Side-chain edits to a minibinder against an SCP2 domain-containing protein

The starting design is a three-helix minibinder of 63 residues that rests mainly its first two helices against a largely helical patch of an SCP2 domain-containing protein from Alcaligenaceae. All structures and binding outcomes here are computed predictions, with no affinity measurements behind them.

Target sequence: MIDIQESLAQLPERFNKKLYFVQHAKRLNTRFLLVSGDASYRIQILEGKVAAVQTGPFIMGEWDFCIRADEDTWQIFWSPAPPPGYHDVMALSKARRMSIQGNIYPFMSNLLYFKELLSTVRHPGATK

Starting design: SLEEIEKEIYEILEEAFGLAKEESSELQSIFREFNEIESTEENFIYYKEKLEKILEKLEKENQ

The two are predicted to dock like this:
Amino acid sequence: MIDIQESLAQLPERFNKKLYFVQHAKRLNTRFLLVSGDASYRIQILEGKVAAVQTGPFIMGEWDFCIRADEDTWQIFWSPAPPPGYHDVMALSKARRMSIQGNIYPFMSNLLYFKELLSTVRHPGATK
Amino acid sequence: SLEEIEKEIYEILEEAFGLAKEESSELQSIFREFNEIESTEENFIYYKEKLEKILEKLEKENQ
């Protein structure tokens, strides 16, 4: 089990050094919500970098899209060796274990970027 | 197989979203419809063909 809040807070440090993804997403500016059960986190992307990670709840906040699942689904997704179908956000979405809601244009037009962003949460030392 | 058709559908969706010059309510609606339908070969073929036509239109618009 990972500490989701702590792991997401490390995204600016851990993801922004992945220069290939940052450089190829310089036109990407979005805010999205990651929802794990009752907990929510807003992640702001500015010019391909993670600029902020904020813990909810959000009363007046804005975001373009959200990625919603229960905590158990996120924990399996972020485990070191997820079962078939749990390692891929699109597979989880089709299986109704995860839901992608709102304006999905930034997400769908940058799929490799977001897959790498989310995989960065897998902390090698935290789950082994 | 259903997994192969599903993979093809997401590849077409990704390419279509990338070719759209602005946010496309049509593509977003199709994505939501596909996520909500029953996973059958008939349904997946229907959406694959629908998406292939949209992709062809987008490719012509970007010529």
């Amino acid at each position: 089990m990972i500490d989701i809040q702590e792991s997401l807070a490390q995204l600016p440090e851990r993801f922004n050094k992945k220069l290939y993804f940052v450089q190829h997403a310089k036109r990407l500016n979005t805010r999205f919500l990651l929802v794990s059960g009752d907990a929510s986190y807003r992640i702001q992307i500015l010019e391909g970098k993670v600029a902020a990670v904020q813990t909810g709840p959000f009363i007046m906040g804005e975001w373009d899209f959200c990625i919603r699942a229960d905590e158990d689904t996120w924990q399996i997704f972020w485990s070191p060796a997820p079962p078939p179908g749990y390692h891929d956000v699109m597979a989880l979405s089709k299986a109704r274990r995860m839901s992608i809601q709102g304006n999905i244009y930034p997400f769908m037009s940058n799929l490799l970027y977001f897959k790498e962003l989310l995989s960065t949460v897998r902390h090698p030392g935290a789950t082994k | 197989s259903l997994e192969e058709i599903e993979k093809e559908i997401y590849e077409i969706l990704e390419e279509a979203f990338g070719l759209a010059k602005e946010e496309s309510s049509e593509l977003q609606s199709i994505f939501r419809e596909f996520n909500e339908i029953e996973s059958t070969e008939e349904n997946f073929i229907y959406y694959k063909e629908k998406l292939e036509k949209i992709l062809e239109k987008l490719e012509k618009e970007n010529q």

Residues numbered 88 and above belong to the target, and all edits are to the binder. On helix 1, Y10, L13 and E14 meet target M90, M108 and L111, respectively, while F17 lies against I104, Y105, M108 and S109. On helix 2, F31 covers M90, I104 and M108, Q28 hydrogen-bonds to N103, and N35 to S93. Binder F34, I37, S39 and F44 gather around target K94.

The first variant is N35M, replacing the helix 2 amide that bonds to target S93. It is predicted to strengthen binding and becomes the current lead. Methionine gives up the hydrogen bond and lies against S93 and K94, suggesting that nonpolar contact is worth more here.

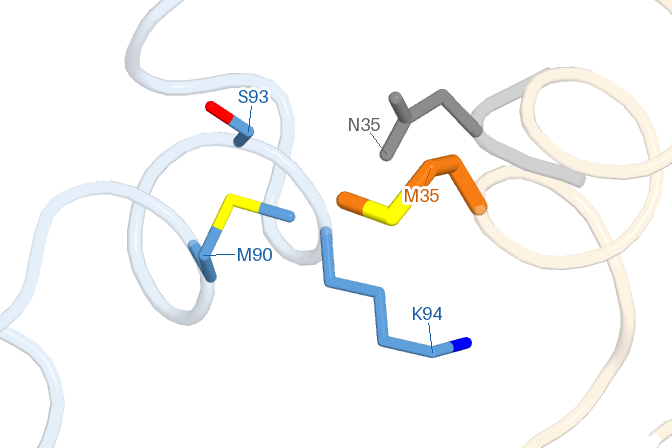
N35M is shown with the old side chain in gray, the new one in orange, and target M90, S93 and K94 in blue. Here and below, any dashes link polar atoms that lie close in one sampled model; the discussion ignores those that don't recur across predictions.

F17L+F31Q+R32I alters both rings that contact target I104 and M108, plus a helix 2 arginine that grazes G102 and I104. The combination is predicted to be strongly deleterious, and no reliable bound arrangement emerges. Loss of aromatic cover is a likely cause, although the edits cannot be separated.

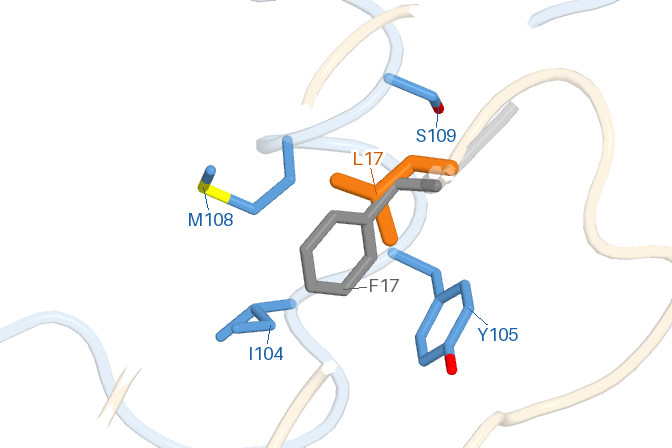
F17L is overlaid on the earlier design's pose, beside target I104, Y105, M108 and S109.

M35E puts a carboxylate where methionine meets target S93 and K94. Predicted binding weakens sharply, and the binder cannot be placed with confidence. Despite the nearby lysine, the cost of stripping water from a charge probably outweighs any attraction.

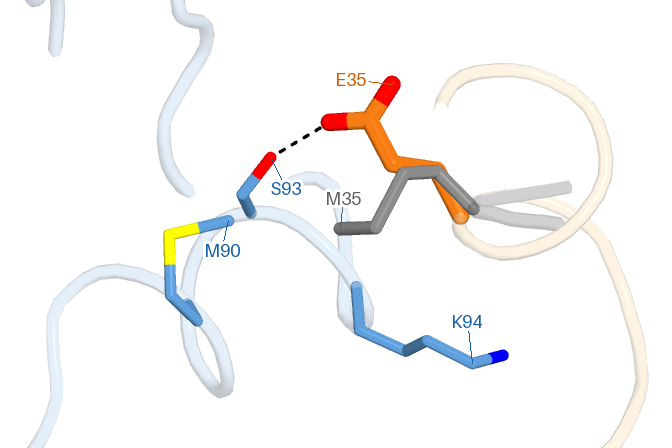
M35E is shown with target M90, S93 and K94.

E56A trims a helix 3 residue that has no lasting contact with the target. The edit is predicted to be neutral and is not kept. Alanine also stays clear of the target, as expected outside the interface.

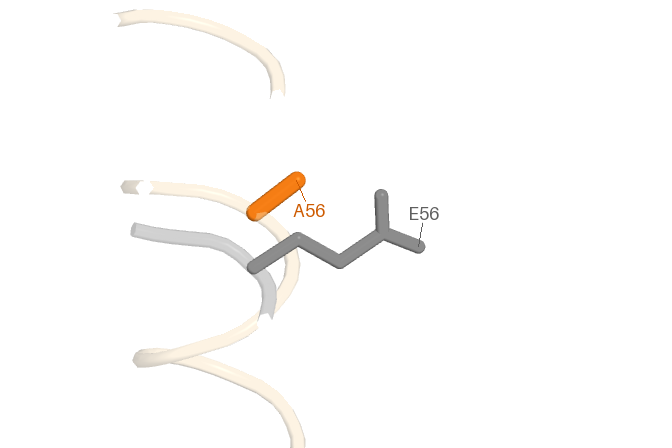
E56A is shown with no target residue close enough to draw.

F34T replaces the helix 2 residue that leans on target K94 and bonds to it through the backbone. It is predicted to weaken binding greatly, leaving the complex poorly defined. Small, β-branched threonine may both cover the lysine poorly and unsettle the helix.

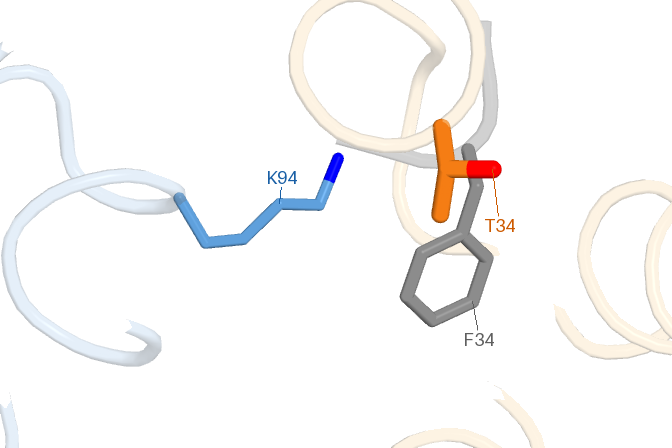
F34T is shown beside target K94.

E14D shortens the helix 1 glutamate that touches target S109 and L111 and bonds to the L111 backbone. This is predicted to be deleterious. Aspartate only brushes M108 and L111, apparently unable to keep that bond, and contacts gained by binder Q28 do not compensate.

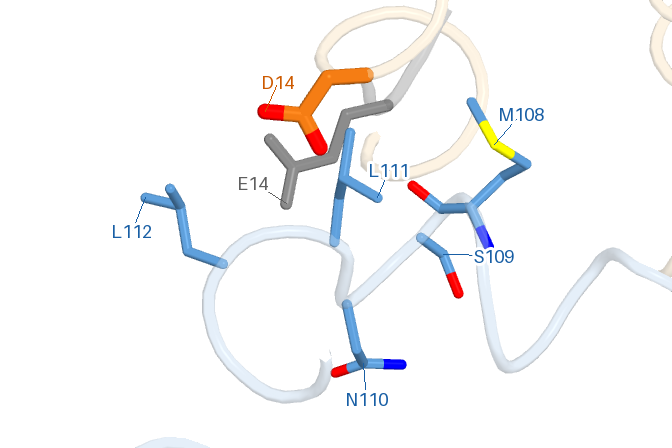
E14D is shown with target M108 through L112.

E14K+E22R+F34L reverses the charge beside target L111, edits a loop residue grazing Y105, and removes the ring on K94. The variant is predicted to weaken binding. K14 touches L111 without the hydrogen bond, R22 still grazes Y105, and L34 keeps only its backbone bond to K94, which loses its bond to binder S39. Any of these losses could contribute.

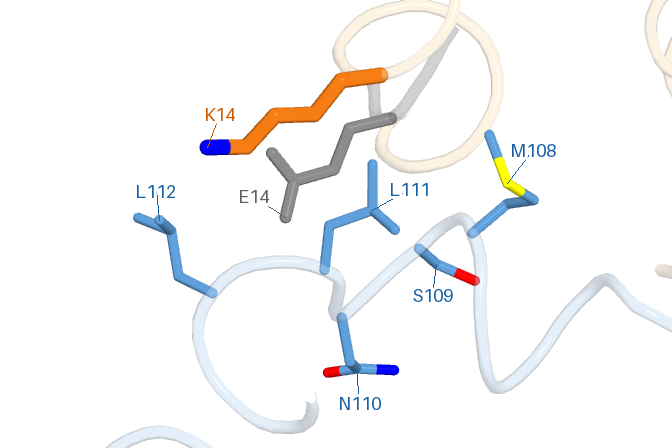
E14K is shown with target M108 through L112.

E14L+E23D+F34M changes the residues on target L111 and K94, along with a loop glutamate at the edge of Y105. A large loss of binding is predicted. With no dependable model of the complex, contacts cannot assign the cause, though leucine's side chain cannot hydrogen-bond as E14 does.

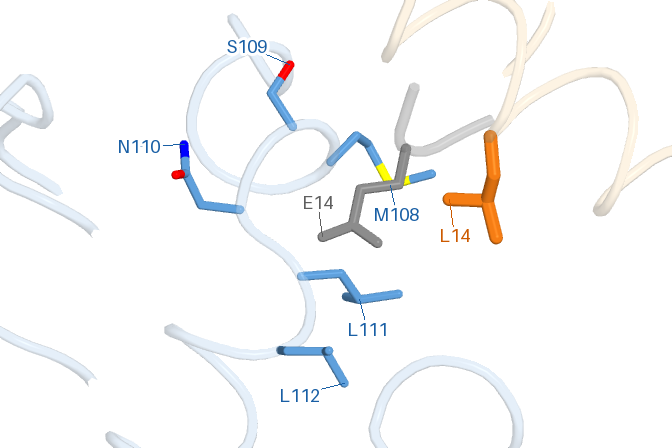
E14L is shown with target M108 through L112.

E14N exchanges the glutamate bonded to the target L111 backbone for a shorter, neutral amide. It is predicted to be beneficial and joins N35M in the current lead. N14 bonds to the backbone of M108 and S109 while still touching L111, and binder Q28 gains a bond to N103. Unlike the similarly sized aspartate, asparagine can donate hydrogen bonds to backbone carbonyls, which plausibly explains the difference.

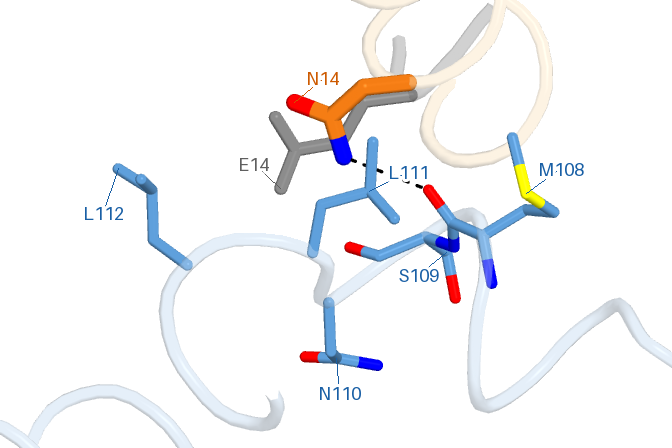
E14N is shown with target M108 through L112.

Y10F+S24N+I30L removes the hydroxyl from the ring on target M90 and alters loop and helix 2 residues that lack stable contacts. Predicted binding is essentially unchanged, and the edits are not retained. F10 stays on M90, the N24 backbone bonds to Y105, and L30 remains uninvolved. Contacts lost by binder Q28 and R32 around G102 to I104 may offset the new bond.

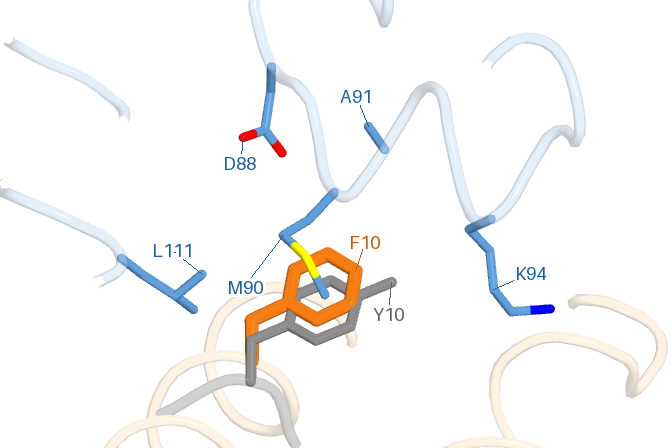
Y10F is shown with target D88, M90, A91, K94 and L111.

Y10F+E11M+Q28D repeats the edit at target M90, changes a noncontacting helix 1 residue, and replaces the glutamine bonded to N103 and the I104 backbone. The set is predicted to strengthen binding, and all three edits enter the current lead. F10 keeps M90, M11 makes no steady contact, and D28 now touches and hydrogen-bonds to Y105. Binder E23 and S24 also engage Y105, while R32, E36 and S39 lose hydrogen bonds to the target. Enclosing the tyrosine may explain the gain, but no single edit can be credited.

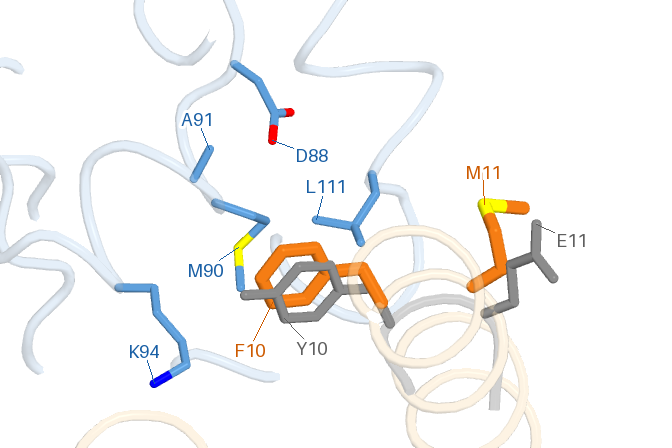
Y10F and E11M are shown with target D88, M90, A91, K94 and L111.

F10L+A20V+M35A edits the ring on target M90, a loop alanine grazing Y105, and the methionine now spanning M90, S93 and K94. It is predicted to be highly deleterious and yields no trustworthy placement. Shrinking two side chains around M90 probably removes useful packing, although valine could also disturb the loop.

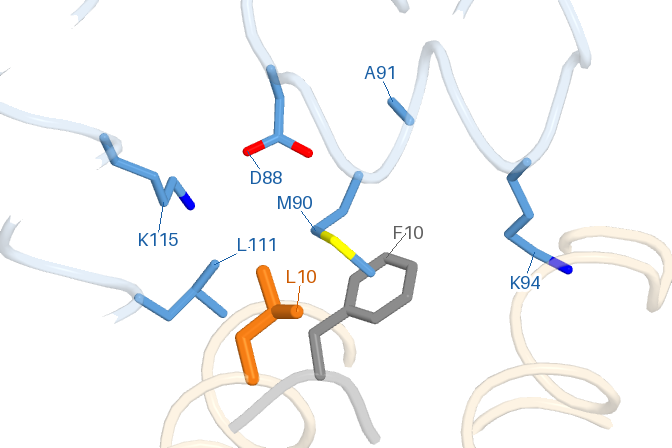
F10L is shown with target D88, M90, A91, K94, L111 and K115.

E15R reverses a helix 1 charge that has no persistent target partner. It is predicted to weaken binding markedly. R15 also lacks a partner, but D28 leaves Y105 and M35 leaves M90, while binder E23, R32 and E36 gain hydrogen bonds. Local contacts do not explain the result, which may reflect an indirect effect of charge.

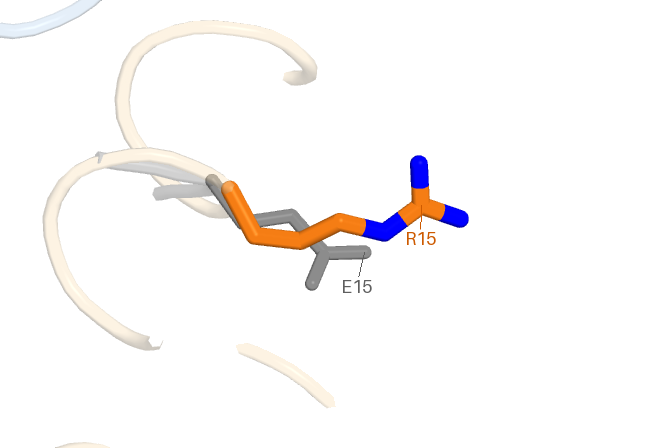
E15R is shown with no target residue within drawing range.

F10T+N14W+E36W replaces the ring on target M90, the amide bonded to M108 and S109, and a helix 2 glutamate skimming R96. The predicted effect is strongly deleterious. T10 still meets M90, W14 lies on L111 and L112, and the W36 backbone bonds to R96. The added contacts apparently cannot repay the loss of N14's bonds, of D28 on Y105 and of F31 on M90.

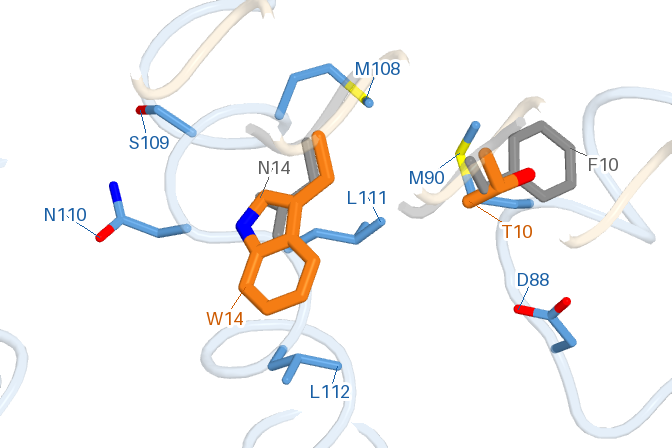
N14W and F10T are shown with target D88, M90 and M108 through L112.

N14R changes only the asparagine that bonds to the target M108 and S109 backbone. Binding is predicted to be much weaker. Arginine reaches L111 and L112 but forms neither bond, and D28 again leaves Y105. Hydrogen-bond donors alone thus seem insufficient without the short reach of asparagine.

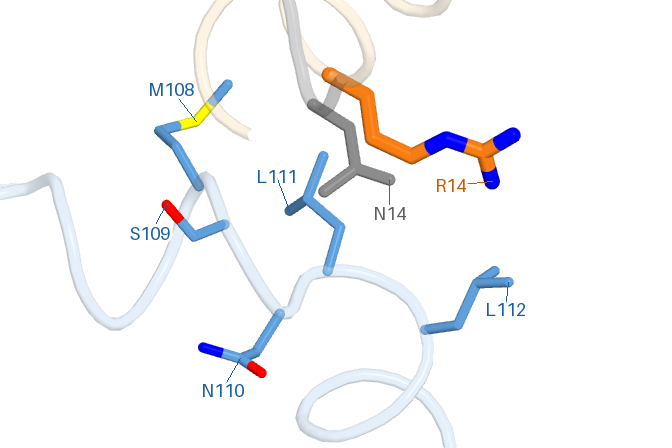
N14R is shown with target M108 through L112.

F10L+N14L+E23Y alters the contacts with target M90, the M108 and S109 backbone, and Y105, respectively. It is predicted to weaken binding severely, and the bound position becomes uncertain. Leucine approximates asparagine's size without its hydrogen bonding, one possible cause among the three edits.

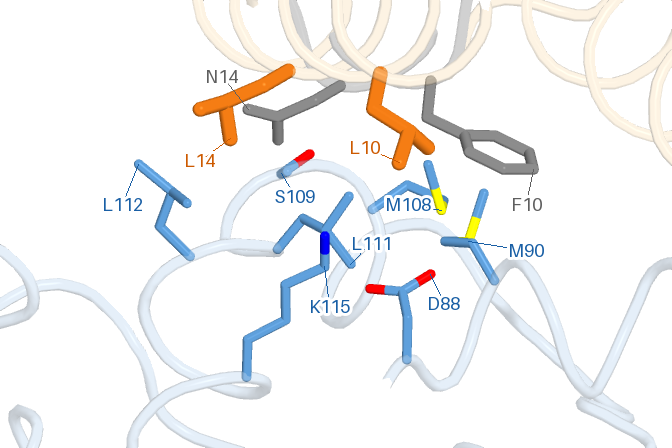
N14L and F10L are shown with target residues including M90, M108, S109 and L111.

S24N edits the loop serine whose backbone bonds to target Y105. It is predicted to be neutral, so the current lead stands. N24 keeps the bond, consistent with a contact that needs no particular side chain. Nearby, E22 gains a backbone bond to Y105 as E23 loses its packing there.

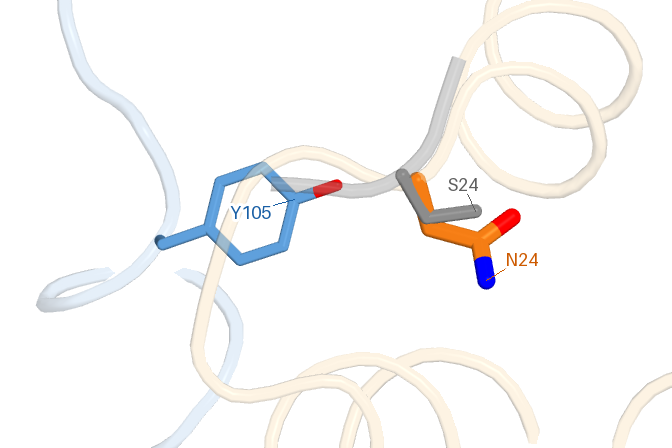
S24N is shown beside target Y105.

The best design overall carries Y10F+E11M+E14N+Q28D+N35M. It has a confidently modelled interface and is predicted to bind far more strongly than the starting design.

Final design: SLEEIEKEIFMILNEAFGLAKEESSELDSIFREFMEIESTEENFIYYKEKLEKILEKLEKENQ

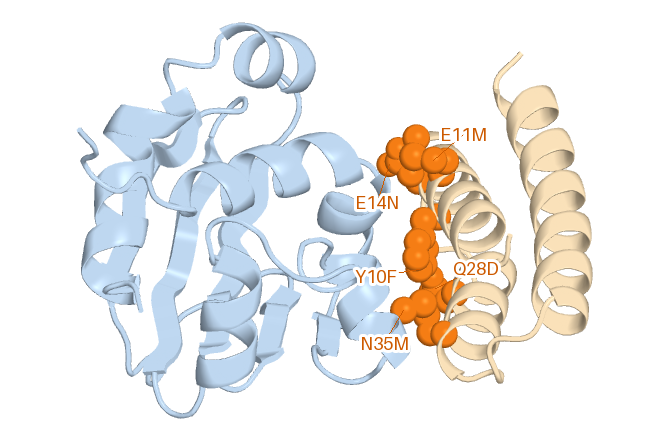
The final complex is shown with the target in pale blue, the binder in pale orange, and side chains that differ from the start as orange spheres.

Against this target, the predictions favor a nonpolar center edged by well-placed hydrogen bonds. Binder F17 and F31 cover target I104 and M108, and an aromatic ring at position 10 rests on M90, although these positions were edited only in combinations. Single edits support phenylalanine at 34 and methionine at 35 against target K94, and asparagine at 14 against the M108 and S109 backbone. Aspartate at 28 and the loop at 23 and 24 appear to suit target Y105, with less direct evidence. The predictions disfavor glutamate at 35, threonine at 34, charged or bulky replacements for N14, and combinations that strip away the central rings. They also disfavor arginine at 15, even though that position makes no steady contact with the target.